# Side-chain changes in a minibinder against an NlpC/P60 domain

The target was an NlpC/P60 domain-containing protein from Thermomonosporaceae, possibly represented by a single domain: MLAAGAVLAPTVLTASTASASSDAVTTVTPVANPVTTPVATPTAATSATTKQTSWSKRHKVGLKAVAAARKQIGKPYRYGGSGPSSFDCSGLVQYVYRKAGVRLPRTADAQHQHIKRHVKFSDLATGDLVYFYGDGHTGIVSKVKGKKIYMIHAAHSGTRIKQVLLNSYYRAHFNGATRPY

The starting design was a 65-residue minibinder: MTIAERLQKPIKKLSKRELEEALREARRIIRESRSGGLSGSEKELVVALIFYIDDLLEEIERRER

Backbone model:
Amino acid sequence: MLAAGAVLAPTVLTASTASASSDAVTTVTPVANPVTTPVATPTAATSATTKQTSWSKRHKVGLKAVAAARKQIGKPYRYGGSGPSSFDCSGLVQYVYRKAGVRLPRTADAQHQHIKRHVKFSDLATGDLVYFYGDGHTGIVSKVKGKKIYMIHAAHSGTRIKQVLLNSYYRAHFNGATRPY
Amino acid sequence: MTIAERLQKPIKKLSKRELEEALREARRIIRESRSGGLSGSEKELVVALIFYIDDLLEEIERRER
Repeated sequence: MLAAGAVLAPTVLTASTASASSDAVTTVTPVANPVTTPVATPTAATSATTKQTSWSKRHKVGLKAVAAARKQIGKPYRYGGSGPSSFDCSGLVQYVYRKAGVRLPRTADAQHQHIKRHVKFSDLATGDLVYFYGDGHTGIVSKVKGKKIYMIHAAHSGTRIKQVLLNSYYRAHFNGATRPY
Repeated sequence: MTIAERLQKPIKKLSKRELEEALREARRIIRESRSGGLSGSEKELVVALIFYIDDLLEEIERRER
């Protein structure tokens, strides 16, 4: 008896979620006094500016992957599919991140292990990867609107790639998130 | 692989007999999956079949209302 086969996730409709977190807010700190001496670069302002720039460039990679994923909406699910005409869940993720210049391994559990930047559910941003059912399913976060978080995914045979809300059905089986950018 | 998977047929277009057969086949595949640590791709297949079963059951229930 396979435990997974005996466990059908109950469908629970809940709008309550932890807020998806956004990027670190840019703070403009007062910088060094540009007075008489040719001295001191204000370290705090420089560090904050560098961090802002790094995040903005990295997030563009995630946004590019999401744009690629939106182009796949309507294509059929196929077990073992990795594009361009059909996909399974991890094949879709691999494909769209390759379009964004990031190479990922083929399966969801390998993707989860490979990507070093882990993200809390409350900190999800567009382009993040979400994992469910012990890494048996994955999708790409496509929209964060208040407390509502959406992903684009390829679910199963007979369906097409689409954007879905991360409702209680998915949240109950959440197994982590990673940020490939 | 279930008959719906081979035919690429949407669940809403399955006959009652096809729904019941797809459900039986999906449950059988899950039951027969290897124990002791599924490979990454086998785990994904099992989870996709769980989603498929949930949607099959929902459609069966919808038709019975």

The site comprised a polar patch around target D88, C89, S90 and A108, together with the rings of target Y79, Y133, H137, H156 and Y169. The starting binder met it with helix 3, from S41 to D55. All structures and binding outcomes were computational estimates, and none was measured. Each variant was made from, and compared with, the working design, meaning the best design up to that point.

## Helix 3 at the polar patch and target H156

The first variant was L7M+E44Q. Binder L7, in helix 1, had no stable target contact. Binder E44 lay against target C89 and G136 and hydrogen-bonded to target S90 and the A108 backbone, close to the like charge of target D88. The variant came out far behind in the prediction and could not be placed reliably on the target. An amide would relieve repulsion from D88, but the stronger hydrogen bonds accepted by a carboxylate may have mattered more.

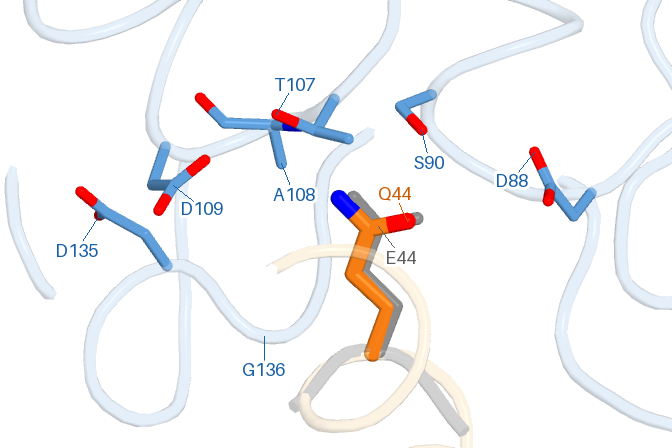
Binder E44Q on the earlier pose, with the old side chain in gray, the new one in orange and target residues, including D88, S90 and A108, in blue. Here and below, any dashes link polar atoms that lie close in one sampled model; the discussion ignores those that don't recur across predictions.

In E5Y+Y52Q, binder E5 in helix 1 had no regular partner, while Y52 in helix 3 rested against target H156. By the model, this variant was much less likely to bind. No dependable complex emerged. Loss of ring packing against the histidine was a plausible cause, although the two changes were not separated.

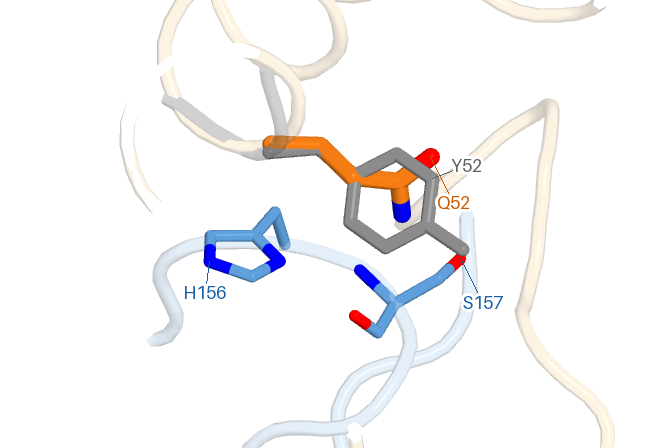
Binder Y52Q on the earlier pose, beside target H156 and S157.

R27K+E44Q combined a change at binder R27, a helix 2 residue without a lasting contact, with the same amide replacement facing target S90 and A108. The prediction put it far behind, and its placement was again uncertain. Similar results with different companion changes pointed to E44Q as the likely liability.

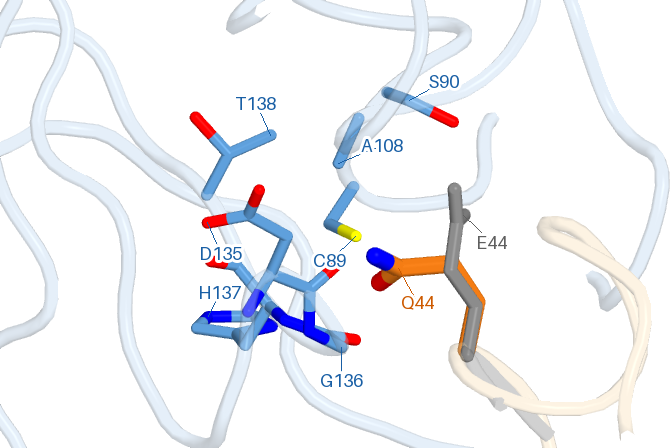
Binder E44Q on the earlier pose, among target C89, S90, A108 and G136.

## The contacts at target Y79, Y133 and Y169

I11Q+S41I altered binder I11 in helix 1, which grazed target H156, and binder S41, whose backbone hydrogen-bonded to target Y79. It came out ahead in the prediction and became the working design. Q11 made no consistent contact, while I41 lay against target Y79 and T107. Target Y133 also gained a hydrogen bond from binder R27 and packing from binder I30 and I50. This broader interface, now including helix 2, may have explained the gain, but neither change could be credited alone.

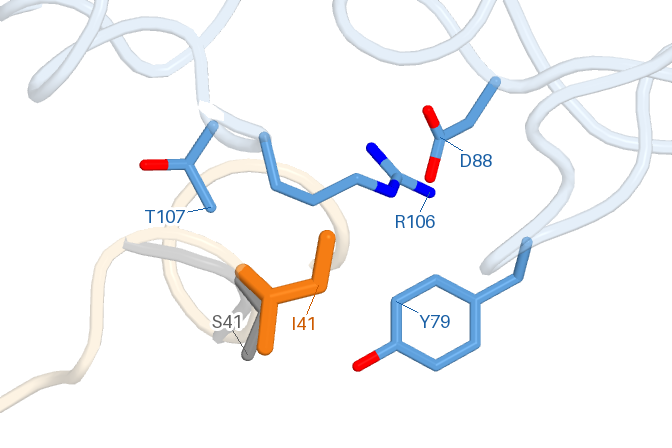
Binder S41I beside target Y79, D88, R106 and T107.

In A26G+D54E, binder A26 in helix 2 had no stable contact, and D54 in helix 3 both touched and hydrogen-bonded to target Y169. The variant was about as likely to bind, by the model, and was not carried forward. E54 preserved both interactions, suggesting room for a longer acid. The hydrogen bond from binder R27 to target Y133 and the contact of binder F51 with target Y170 disappeared without an evident net cost.

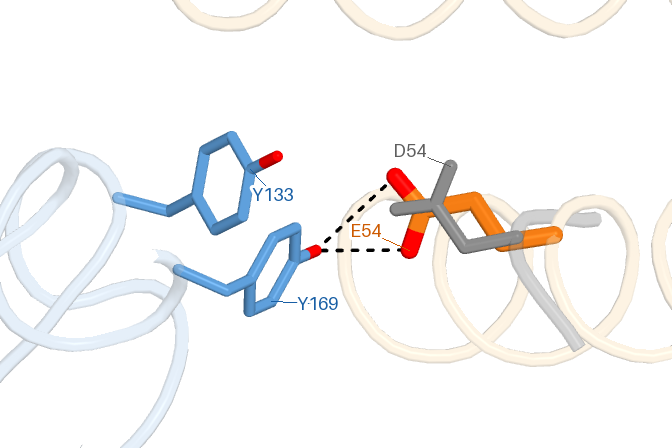
Binder D54E with target Y133 and Y169.

R27K+I41D replaced the binder arginine that hydrogen-bonded to target Y133 and the isoleucine lying against target Y79 and T107. The model judged it more likely to bind, and both changes entered the working design. K27 rested against Y133, and D41 restored the backbone hydrogen bond to Y79. A hydrophobic side chain thus appeared unnecessary at binder position 41. Serine had made the same kind of bond, however, so the contacts did not readily explain the gain.

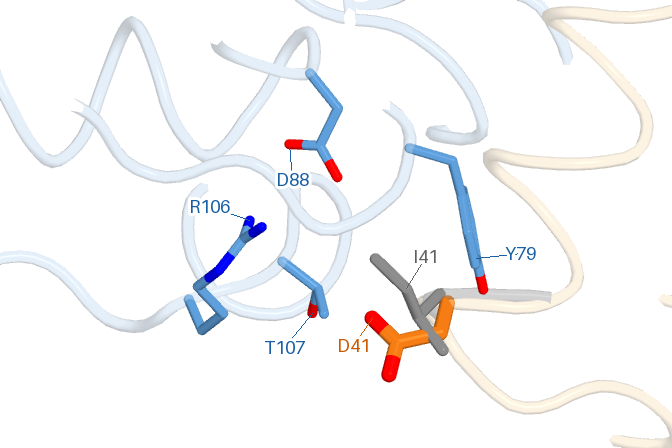
Binder I41D near target Y79, D88, R106 and T107.

The next variant, I30L+E42P, changed binder I30 in helix 2, which leaned on target Y133, and E42 early in helix 3, which only brushed target Y79. It fell far behind in the prediction. The binder shifted, L30 made no stable contact, and P42 still only brushed Y79. Binder D41 gained contact with target T107, and binder K43 with target G136 and the G134 backbone. Leucine's different branching may have fitted poorly, or proline, which lacks a backbone NH, may have altered the start of the helix.

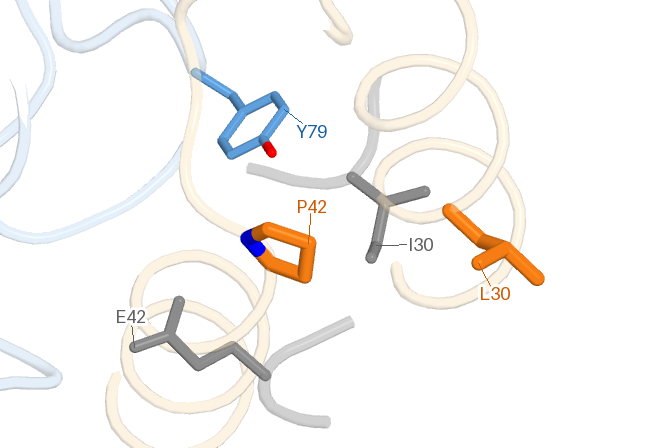
Binder I30L+E42P with target Y79, the old binder superimposed on the new pose.

K43H+L45M involved two helix 3 residues: K43, which by then formed a salt bridge with target D109, and L45, which sat against target Y79. Binding was much less likely, by the model. In a shifted complex, H43 lay against target G134 and G136 without the salt bridge, M45 still met Y79, and binder I30 lost target Y133. Histidine, being shorter and mostly uncharged, was probably a poor substitute for lysine opposite an acid, though methionine may also have contributed.

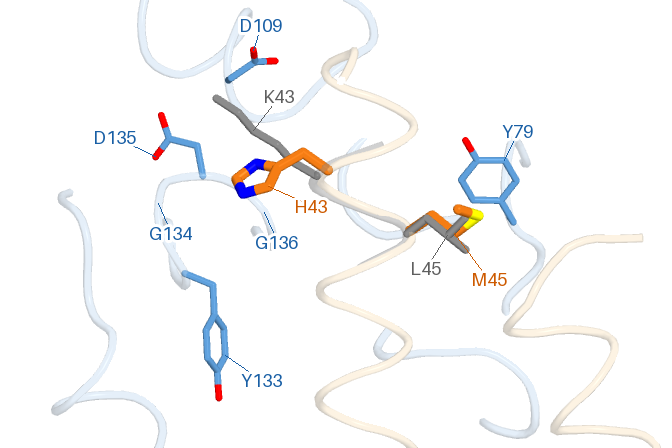
Binder K43H+L45M with target Y79, D109, G134 and G136.

## The polar patch and the aromatic cluster

In E44D+I50M, the original binder residues were E44, hydrogen-bonded to target S90 and A108, and I50, farther along helix 3 against target Y133. The variant came out far behind in the prediction, with no reliable bound arrangement. Aspartate keeps the charge but is one methylene shorter, so it may have failed to reach the hydrogen-bond donors. An effect of I50M could not be excluded.

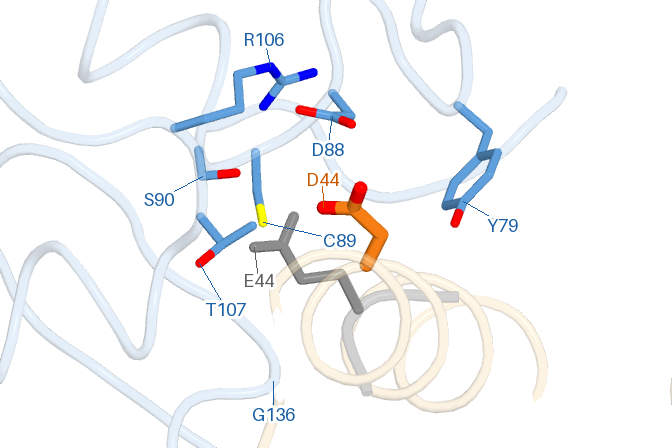
Binder E44D on the earlier pose, near target D88, C89 and S90.

F51Y+D54V changed binder F51, which nestled among target Y133, H137, H156, Y169 and Y170, and binder D54, the hydrogen-bond partner of target Y169. By the model, it was far less likely to bind. Although the binder moved, Y51 kept the same neighbors, whereas V54 touched Y169 without a hydrogen bond. That loss, valine's low helix propensity or the cost of burying a new hydroxyl could each have contributed.

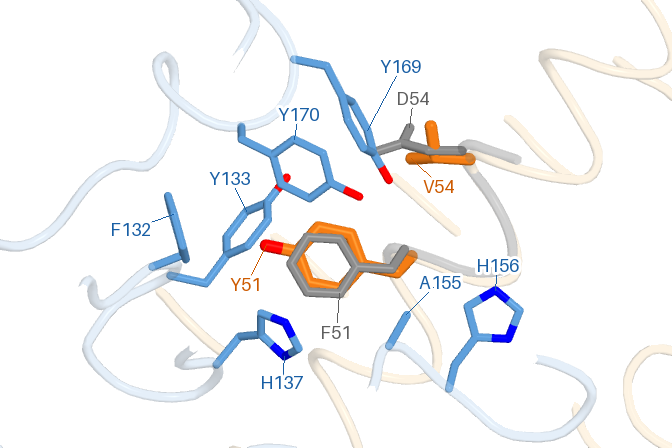
Binder F51Y+D54V among target Y133, H137, H156, Y169 and Y170, the old binder superimposed on the new pose.

E44S+I50F placed a small polar residue where binder E44 met target S90 and A108, and a ring where binder I50 met target Y133. The prediction left it far behind and gave no trustworthy placement. Serine can hydrogen-bond, but probably lacked the reach and charge for this patch. The effect of the phenylalanine remained unresolved.

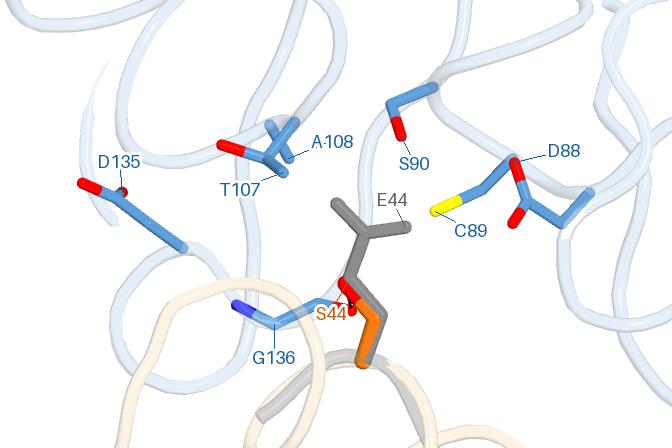
Binder E44S with target C89, S90, A108 and G136.

E44S+D54L paired the same change at the polar patch with replacement of the binder aspartate bonded to target Y169. This variant too was much less likely to bind, by the model, and its position was undefined. Leucine's side chain cannot hydrogen-bond, which may have added to the loss. Still, every replacement of binder E44 had ended this way, suggesting that both its length and its charge mattered.

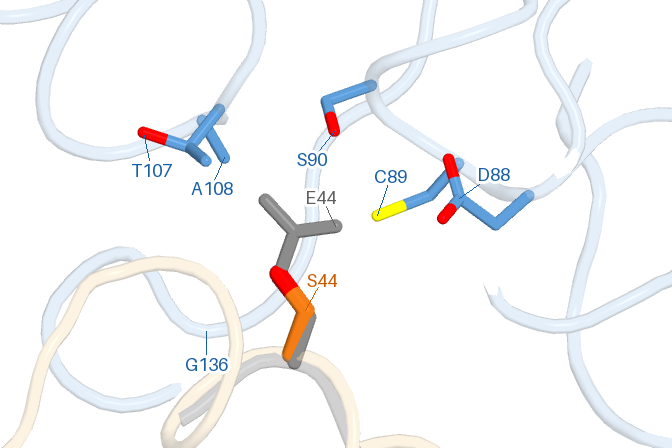
Binder E44S on the earlier pose, beside target D88, S90 and A108.

## The interface rim and the target's N-terminal segment

P10R+L19K introduced positive charges at binder P10 in helix 1 and L19 in helix 2, neither of which had a persistent target contact. It came out ahead in the prediction and became the working design. Neither new residue engaged the target steadily, but the binder shifted. Binder A4 now met target Y79, and binder Q8 lay against target S157 and hydrogen-bonded to its backbone. The benefit was presumably indirect, perhaps because removing the proline let helix 1 settle closer to the target.

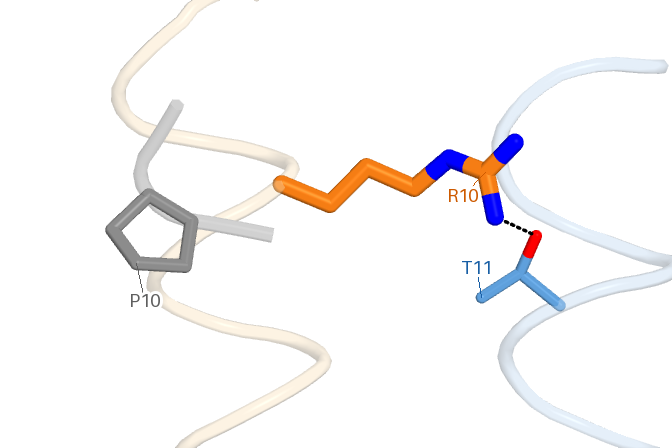
Binder P10R near target T11, the old binder superimposed on the new pose.

V46E+L49K put charges into helix 3 at V46, which had no regular target contact, and L49, which grazed target L8. The model rated it far less likely to bind and could not position it with confidence. Such sparse contacts did not explain the loss. These hydrophobic residues may instead have supported the binder's own fold.

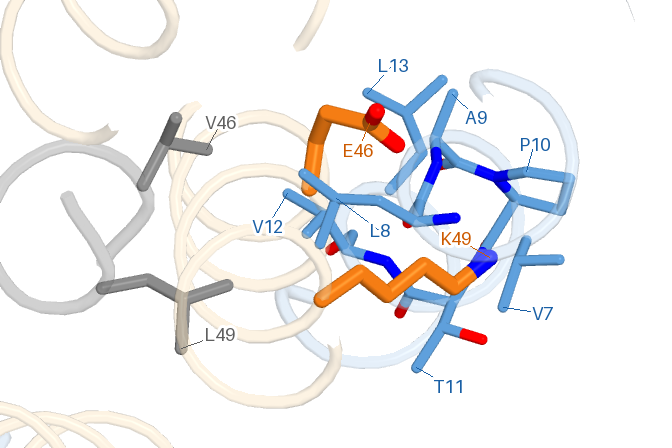
Binder V46E+L49K on the earlier pose, alongside target V7 through L13.

In E21Y+F51K, binder E21 in helix 2 lightly touched target A4, while binder F51 sat among target Y133, H137, Y169 and Y170. The variant came out far behind in the prediction. The binder shifted, and Y21 had no stable partner. K51 touched and hydrogen-bonded to target H137 and A155, the latter through its backbone, but no longer met the tyrosines. Binder K27 lost target Y133, and binder K43 traded its salt bridge for contacts with target G134 and G136. The new polar bonds probably could not replace a ring in this aromatic cluster.

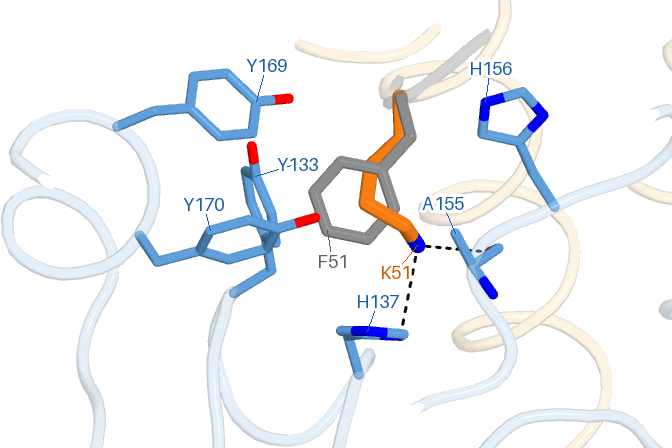
Binder F51K among target Y133, H137, A155, Y169 and Y170.

Q8K+E42D changed binder Q8, the partner of target S157, and binder E42, which skimmed target L13 and Y79. By the model, binding was much less likely. K8 kept the S157 interactions and D42 gained a hydrogen bond to target S16, but binder A4 lost target Y79. Helix 1 may have been seated less well, although the contacts hardly accounted for so large a drop.

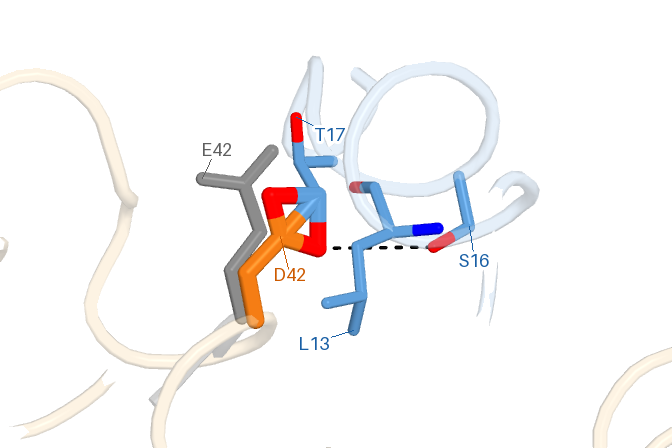
Binder E42D beside target L13, S16 and T17.

L7M+E42N altered binder L7, still without a stable contact, and the same glutamate at the fringe of target L13 and Y79. The prediction placed it far behind. M7 found no steady partner, and N42 only grazed Y79. The binder moved, helix 1 lost the contacts made by its A4 and Q8, and binder K43 gained target G136 and the G134 backbone. Either change may have disturbed the seating of the helices.

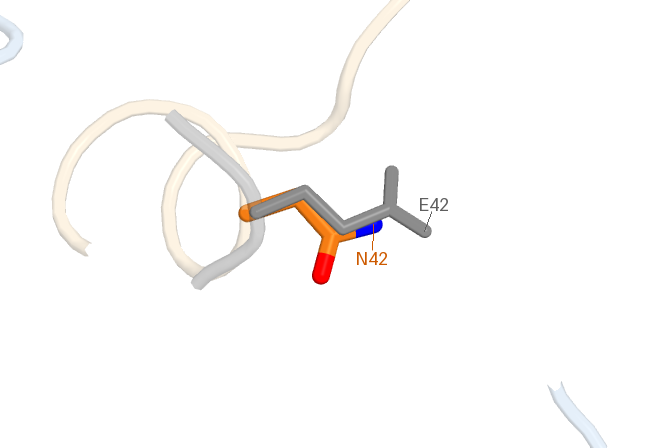
Binder E42N, the old binder superimposed on the new pose, with no target residue near enough to be drawn.

## The interface as a whole

The best design carried P10R+I11Q+L19K+R27K+S41D. It had a confidently predicted interface and was far more likely to bind than the starting design, by the model.

Its sequence was: MTIAERLQKRQKKLSKREKEEALREAKRIIRESRSGGLSGDEKELVVALIFYIDDLLEEIERRER

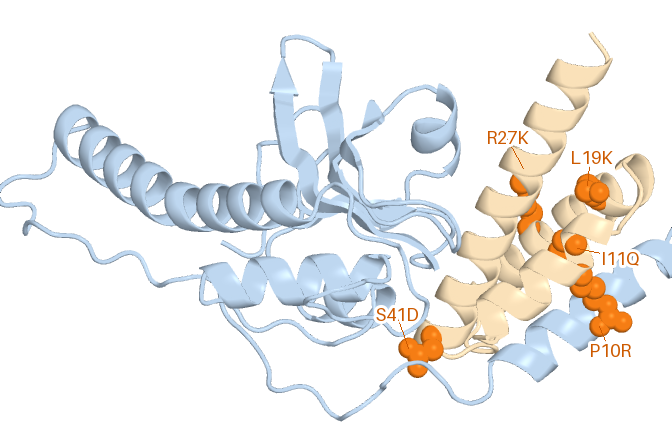
The final complex, with the target in pale blue, the binder in pale orange and side chains that differ from the start as orange spheres.

The predictions favored an interface carried by binder helix 3, with a glutamate at position 44 reaching target S90 and the A108 backbone despite the nearby D88. They also favored phenylalanine at binder position 51 in the aromatic cluster, lysine at 43 opposite target D109, and a hydrogen-bonding acid, aspartate or glutamate, at 54 beside target Y169. Around these, binder L45 covered target Y79, binder K27, I30, V47 and I50 surrounded target Y133, and binder A48, Y52 and D55 met target H156. Binder I3, A4 and Q8 added contacts with target Y79 and S157, while binder position 41 accepted quite different side chains.

The predictions disfavored variants that shortened or neutralized binder E44, replaced F51, Y52 or K43, made position 54 hydrophobic, or charged positions 46 and 49. Every variant at binder E42 also fell far behind, despite that residue's marginal contact. Because all changes came in pairs, these preferences remained inferences, with the strongest support for keeping E44.